Side-chain preferences of a minibinder against a DUF2218 protein

The target is a bacterial DUF2218 domain-containing protein.

Target sequence: MSHSNFHSTTTFTLNDSTRLVRRLCKHWAHKLTTEYNEEESKVDFGDGKVALFYPQERSLTIKLTTPTESELETIQSVIDRHIERMIPEDEKIDIQWQSSL

Starting minibinder, 75 residues: QQQQQRRAAAIIRRALGEGNGPVLHLFFMLVDDEEFMQEVIAQFPPDEQRELRRRYRAAQREARREERRQRRRRQ

All structures and outcomes here are computed predictions, with binding judged by a model's score for the interface and never measured.

The first variant, R7M in the binder's first helix, is predicted to weaken binding relative to the starting design. Arginine rests against target S77 and forms a salt bridge with target D80, whereas methionine only grazes S77. Methionine is long and flexible but uncharged, so the lost charge pair and the looser packing probably both contribute.

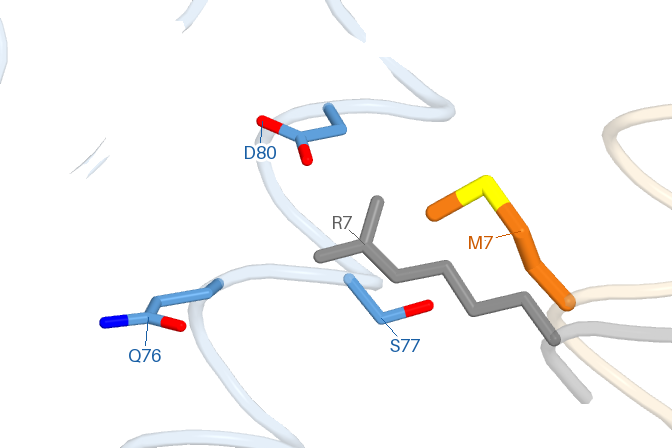
R7M beside target Q76, S77 and D80, with the old side chain in gray, the new one in orange and target residues in blue. Here and below, any dashes link polar atoms that lie close in one sampled model; the discussion ignores those that don't recur across predictions.

F36L, in the binder's third helix, is inferior to the starting design by the score. Both side chains pack against target R81, and contacts even appear elsewhere: binder L30 meets target L32, binder D33 packs against target R81, and the backbone of binder D32 hydrogen bonds to target R85. These gains do not explain the decline. An aromatic face may simply suit arginine's flat, charged end better than leucine does.

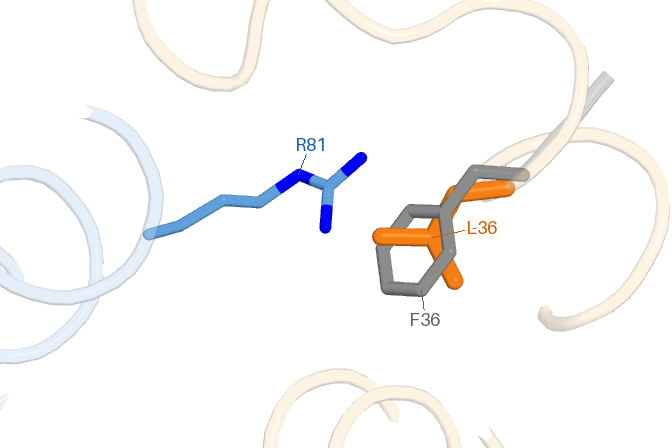
F36L shown with target R81.

V31E, in the loop after the binder's second helix, is predicted to strengthen binding greatly. Valine has only glancing contact with target V78 and R81. Glutamate packs against V78 and forms a salt bridge with R81, while the neighboring binder D32 gains a hydrogen bond to target H27 and a salt bridge with target R85. The likely advantage is that glutamate offers both a short hydrocarbon stem for the valine and a negative tip for this basic patch. The mutation is carried forward in the best design so far.

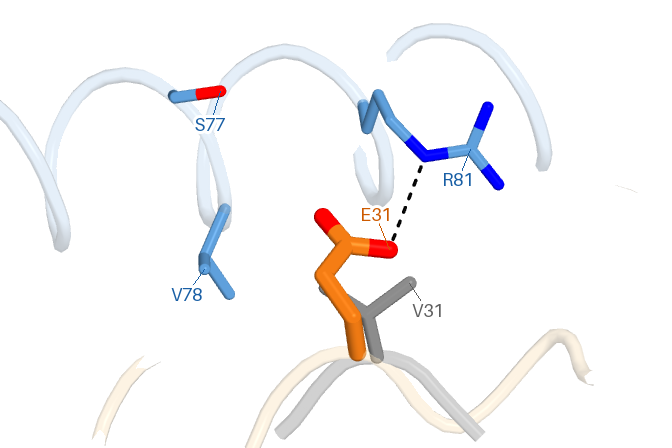
V31E alongside target S77, V78 and R81.

In the same loop, D32S is inferior by the score to the V31E design. Aspartate hydrogen bonds to target H27 and pairs with target K31 and R85; serine retains just a faint touch on K31. A hydrogen bond gained between binder E18 and target S70 does not make up the difference. A small polar group seems insufficient where a carboxylate can engage the surrounding positive charges.

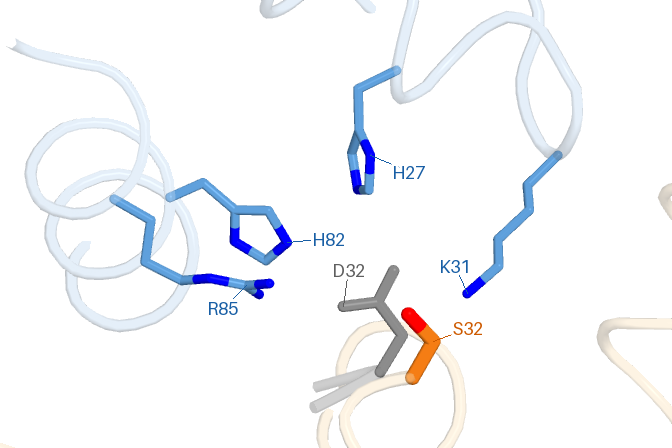
D32S among target H27, K31, H82 and R85.

Weaker binding is predicted for R14Y, in the first helix. Arginine forms salt bridges with target E69 and E73, which tyrosine exchanges for packing against target S70. Farther away, binder R74 gains contact with target A29. This end of the target helix is acidic, and a neutral ring is presumably a poor substitute for a positive charge there.

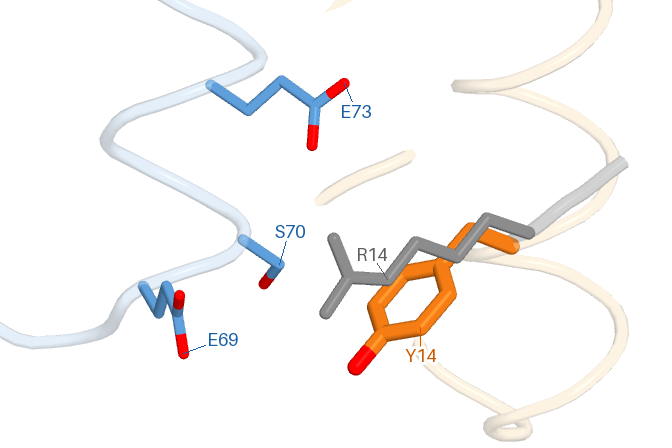
R14Y with target E69, S70 and E73.

R7Y, also in the first helix, is far inferior by the score to the best design so far. Tyrosine gives up the salt bridge to target D80 and scarcely reaches target S77, much as methionine did. The contacts do not show why the penalty is larger this time, though a rigid ring may be harder to accommodate than a flexible chain.

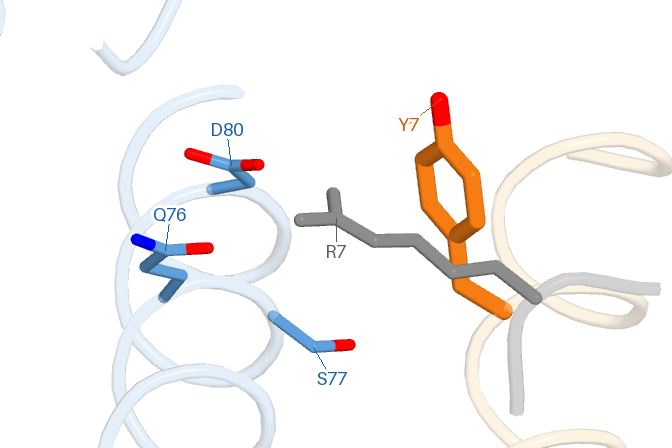
R7Y near target Q76, S77 and D80.

E67R reverses a charge in the binder's fourth helix and is predicted to weaken binding. Glutamate and arginine both lie against target H30, so no lost contact accounts for the result. One possibility is that a positive charge is unwelcome near target H30 and K31.

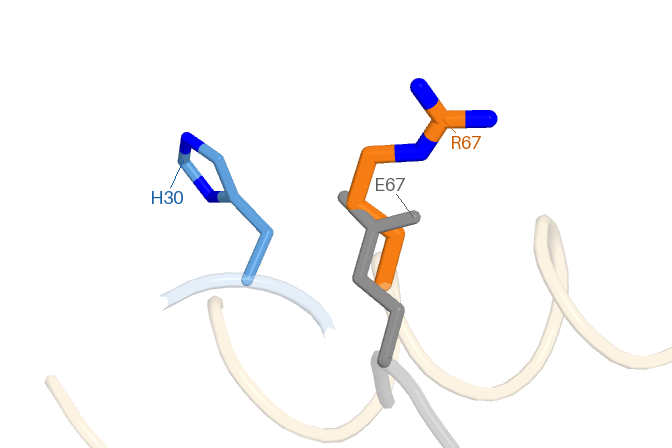
E67R next to target H30.

With I11K, in the first helix, binding is predicted to weaken sharply. Isoleucine packs against target T74, while lysine lies against target S77 instead. The effects spread along the helix: binder R7 loses both its packing on S77 and its salt bridge to target D80, and binder R14 loses its bridge to target E69. Lysine appears to compete for the space R7 occupies, and placing another positive charge between these arginines may unsettle both.

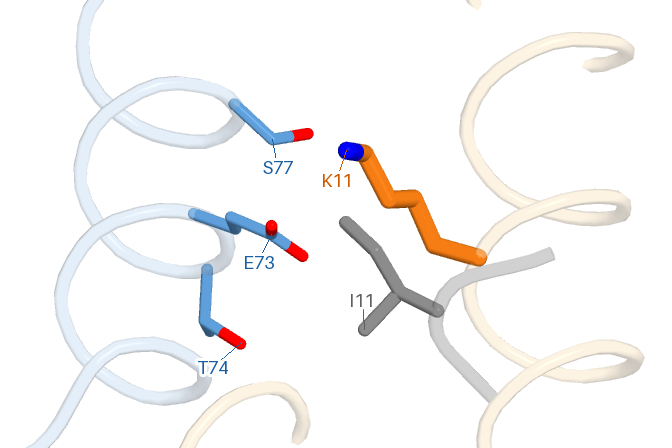
I11K shown with target E73, T74 and S77.

E67S, in the fourth helix, leaves the score essentially unchanged and is not carried forward. Glutamate's packing against target H30 gives way to a hydrogen bond from serine to the backbone of that residue. Read alongside E67R, this suggests that the negative charge is dispensable, and that arginine's penalty comes from its positive charge or its bulk.

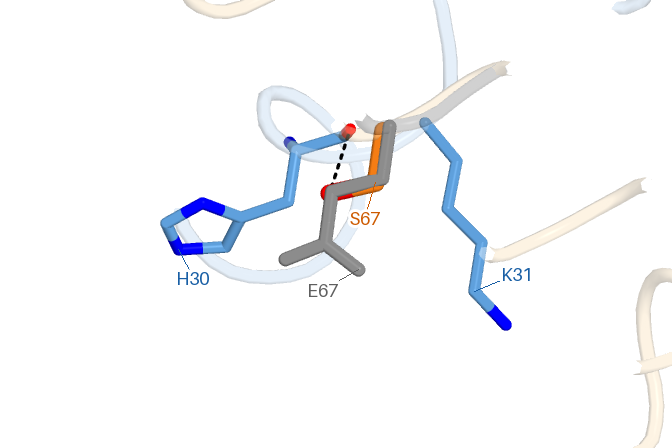
E67S beside target H30 and K31.

By the score, L30S in the binder's second helix is far inferior to the best design so far. Leucine sits against target F45 and V78, and serine reaches only V78. Binder L26 gains packing with target E71 and T74, as does binder E31 with target R81, but the salt bridges from binder R14 to target E69 and from binder D32 to target R85 disappear. Leucine probably serves as a hydrophobic anchor, covering a nonpolar patch and helping to hold the binder where its charged groups can meet their partners.

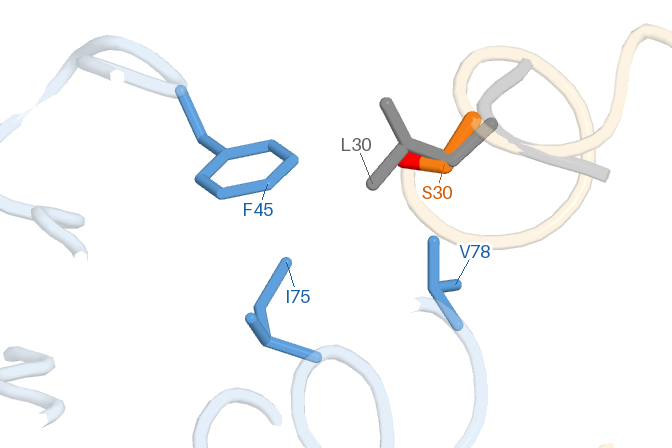
L30S with target F45, I75 and V78.

V23G removes a side chain from the second helix and is predicted to weaken binding. In the best design so far, valine only brushes target S70, E71 and T74, and glycine makes no consistent contact at all. Binder I11 picks up target E73, while binder R14 loses its salt bridge to target E69. Even light contact may be useful here, or glycine's flexibility may make the helix a less stable support.

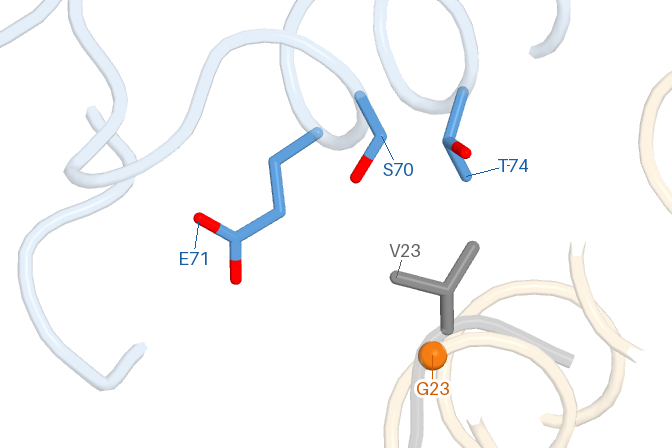
V23G near target S70, E71 and T74.

Q4L, near the start of the first helix, is inferior by the score. Glutamine packs against target R81, and leucine packs against both R81 and target E84, so the extent of contact does not explain the result. A polar amide is plausibly a better neighbor for these charged residues, since it can form hydrogen bonds, as it does with both in the starting design.

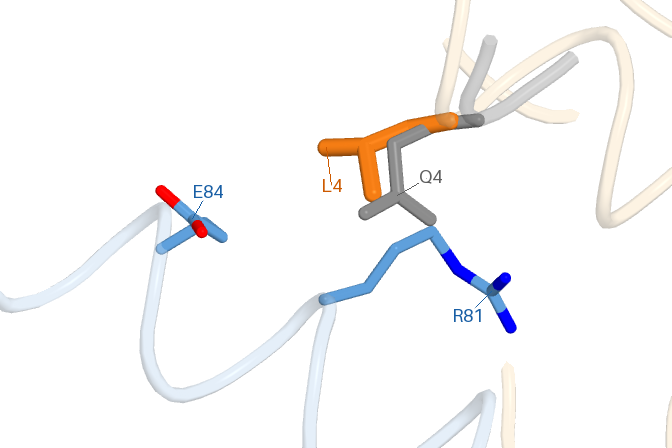
Q4L alongside target R81 and E84.

R7K, a conservative mutation in the first helix, is predicted to weaken binding. Lysine preserves the salt bridge to target D80 but loses the packing against target S77, and binder D32 loses its hydrogen bond to target H27. Charge alone therefore seems insufficient. Methionine, tyrosine and lysine all fail to reproduce arginine's combination of charge pairing and packing, which may be why each falls short.

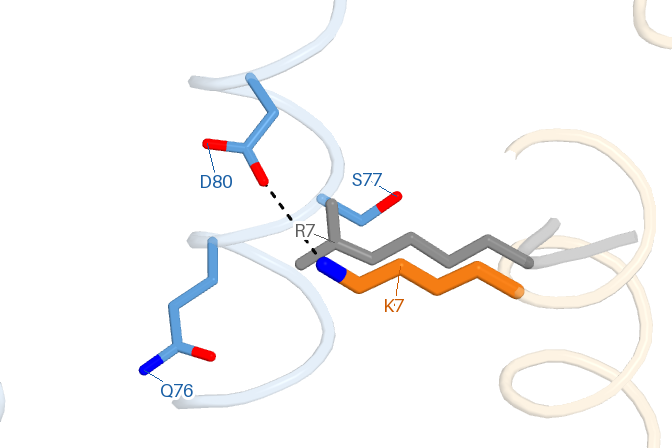
R7K shown with target Q76, S77 and D80.

N20L, in the loop between the first and second helices, is about level with the best design so far and is not adopted. Asparagine and leucine each just skim target S70, which suggests that this side chain contributes little in either form. The hydrogen bond from binder D32 to target H27 is lost here too, so its absence need not carry a penalty.

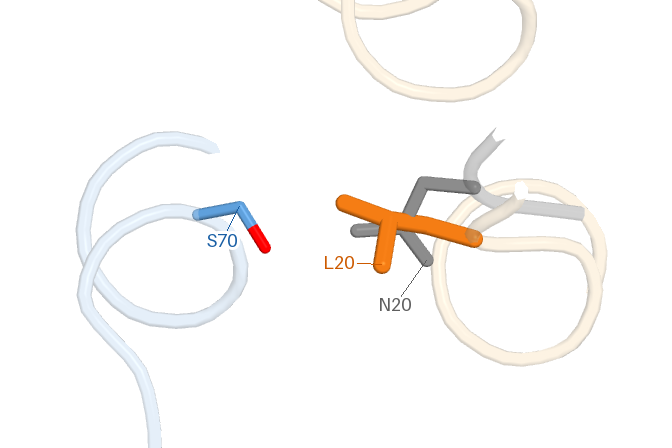
N20L next to target S70.

F36L in the third helix, now made in the design carrying V31E, is far inferior by the score. Leucine again preserves the packing against target R81, and binder D32 loses its hydrogen bond to target H27. N20L tolerates that same loss, making it an unlikely explanation alone. The decline in both backgrounds points to the ring itself, perhaps through a cation–π interaction, in which the face of an aromatic ring attracts a positive group.

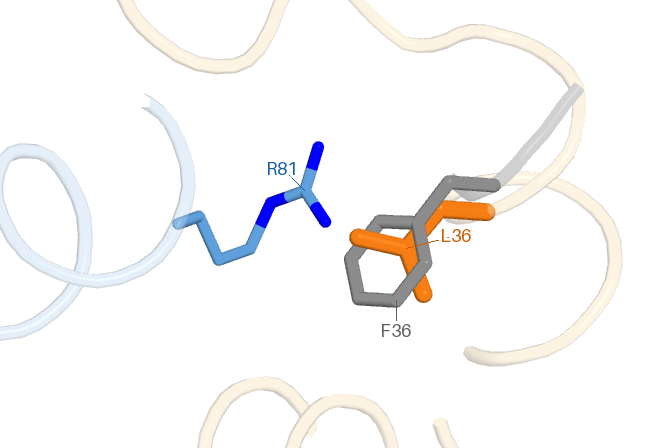
F36L in the V31E background, with target R81.

M29F, in the second helix, is superior by the score to the best design so far and is kept. Methionine makes only marginal contact with target K31. Phenylalanine packs against that lysine and hydrogen bonds to it through the binder's backbone, although binder D32 gives up its salt bridge to K31. The ring probably offers a broader surface for the lysine's long side chain, and together with the backbone bond this appears to outweigh the lost charge pair.

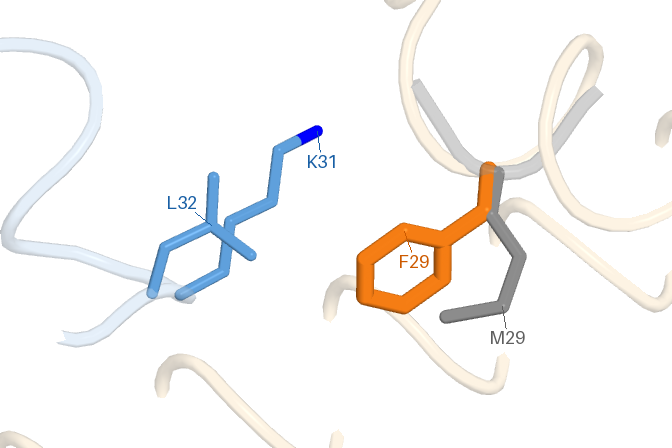
M29F beside target K31 and L32.

The best design overall is M29F/V31E. It is far superior to the starting design by the score, and its interface is predicted with confidence.

Final sequence: QQQQQRRAAAIIRRALGEGNGPVLHLFFFLEDDEEFMQEVIAQFPPDEQRELRRRYRAAQREARREERRQRRRRQ

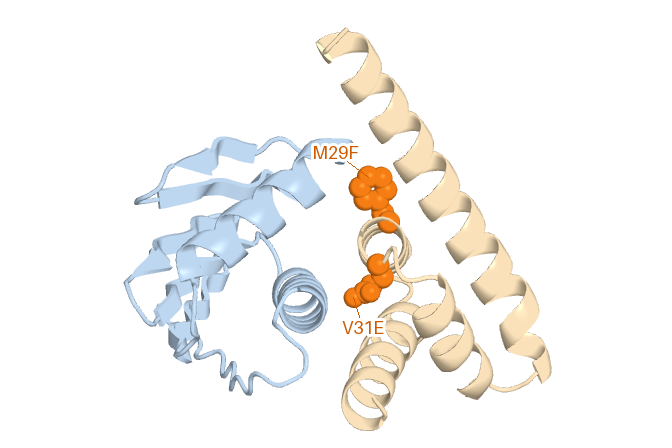
The whole final complex, with the target in pale blue, the binder in pale orange and the M29F/V31E side chains as orange spheres.

The predictions favor a binder that covers the target's nonpolar patch and matches the charges on either side of it. At the center, binder L30 supplies a substantial hydrophobic side chain for target F45 and V78. Binder L26 and F27 pack nearby, against target K49 and I75 and target T74 and V78 respectively, though neither is tested by mutation. On the basic side, acidic loop residues are preferred: glutamate at binder position 31 for target R81, and aspartate at 32 for target R85 and H27. Phenylalanine is favored at binder positions 29 and 36, against target K31 and R81. The target's acidic residues are best served by arginine, at binder position 7 for D80 and at 14 for E69 and E73.

The predictions disfavor removing the charges at binder positions 7, 14 and 32, and even lysine is an inadequate replacement at 7. They also argue against serine at 30, leucine at 36 or 4, glycine at 23, and a new positive charge at 11 or 67. Isoleucine at binder position 11, valine at 23 and glutamine at 4 are worth keeping despite their modest contacts. The clearest freedom lies at binder positions 20 and 67, where leucine and serine respectively leave predicted binding about the same.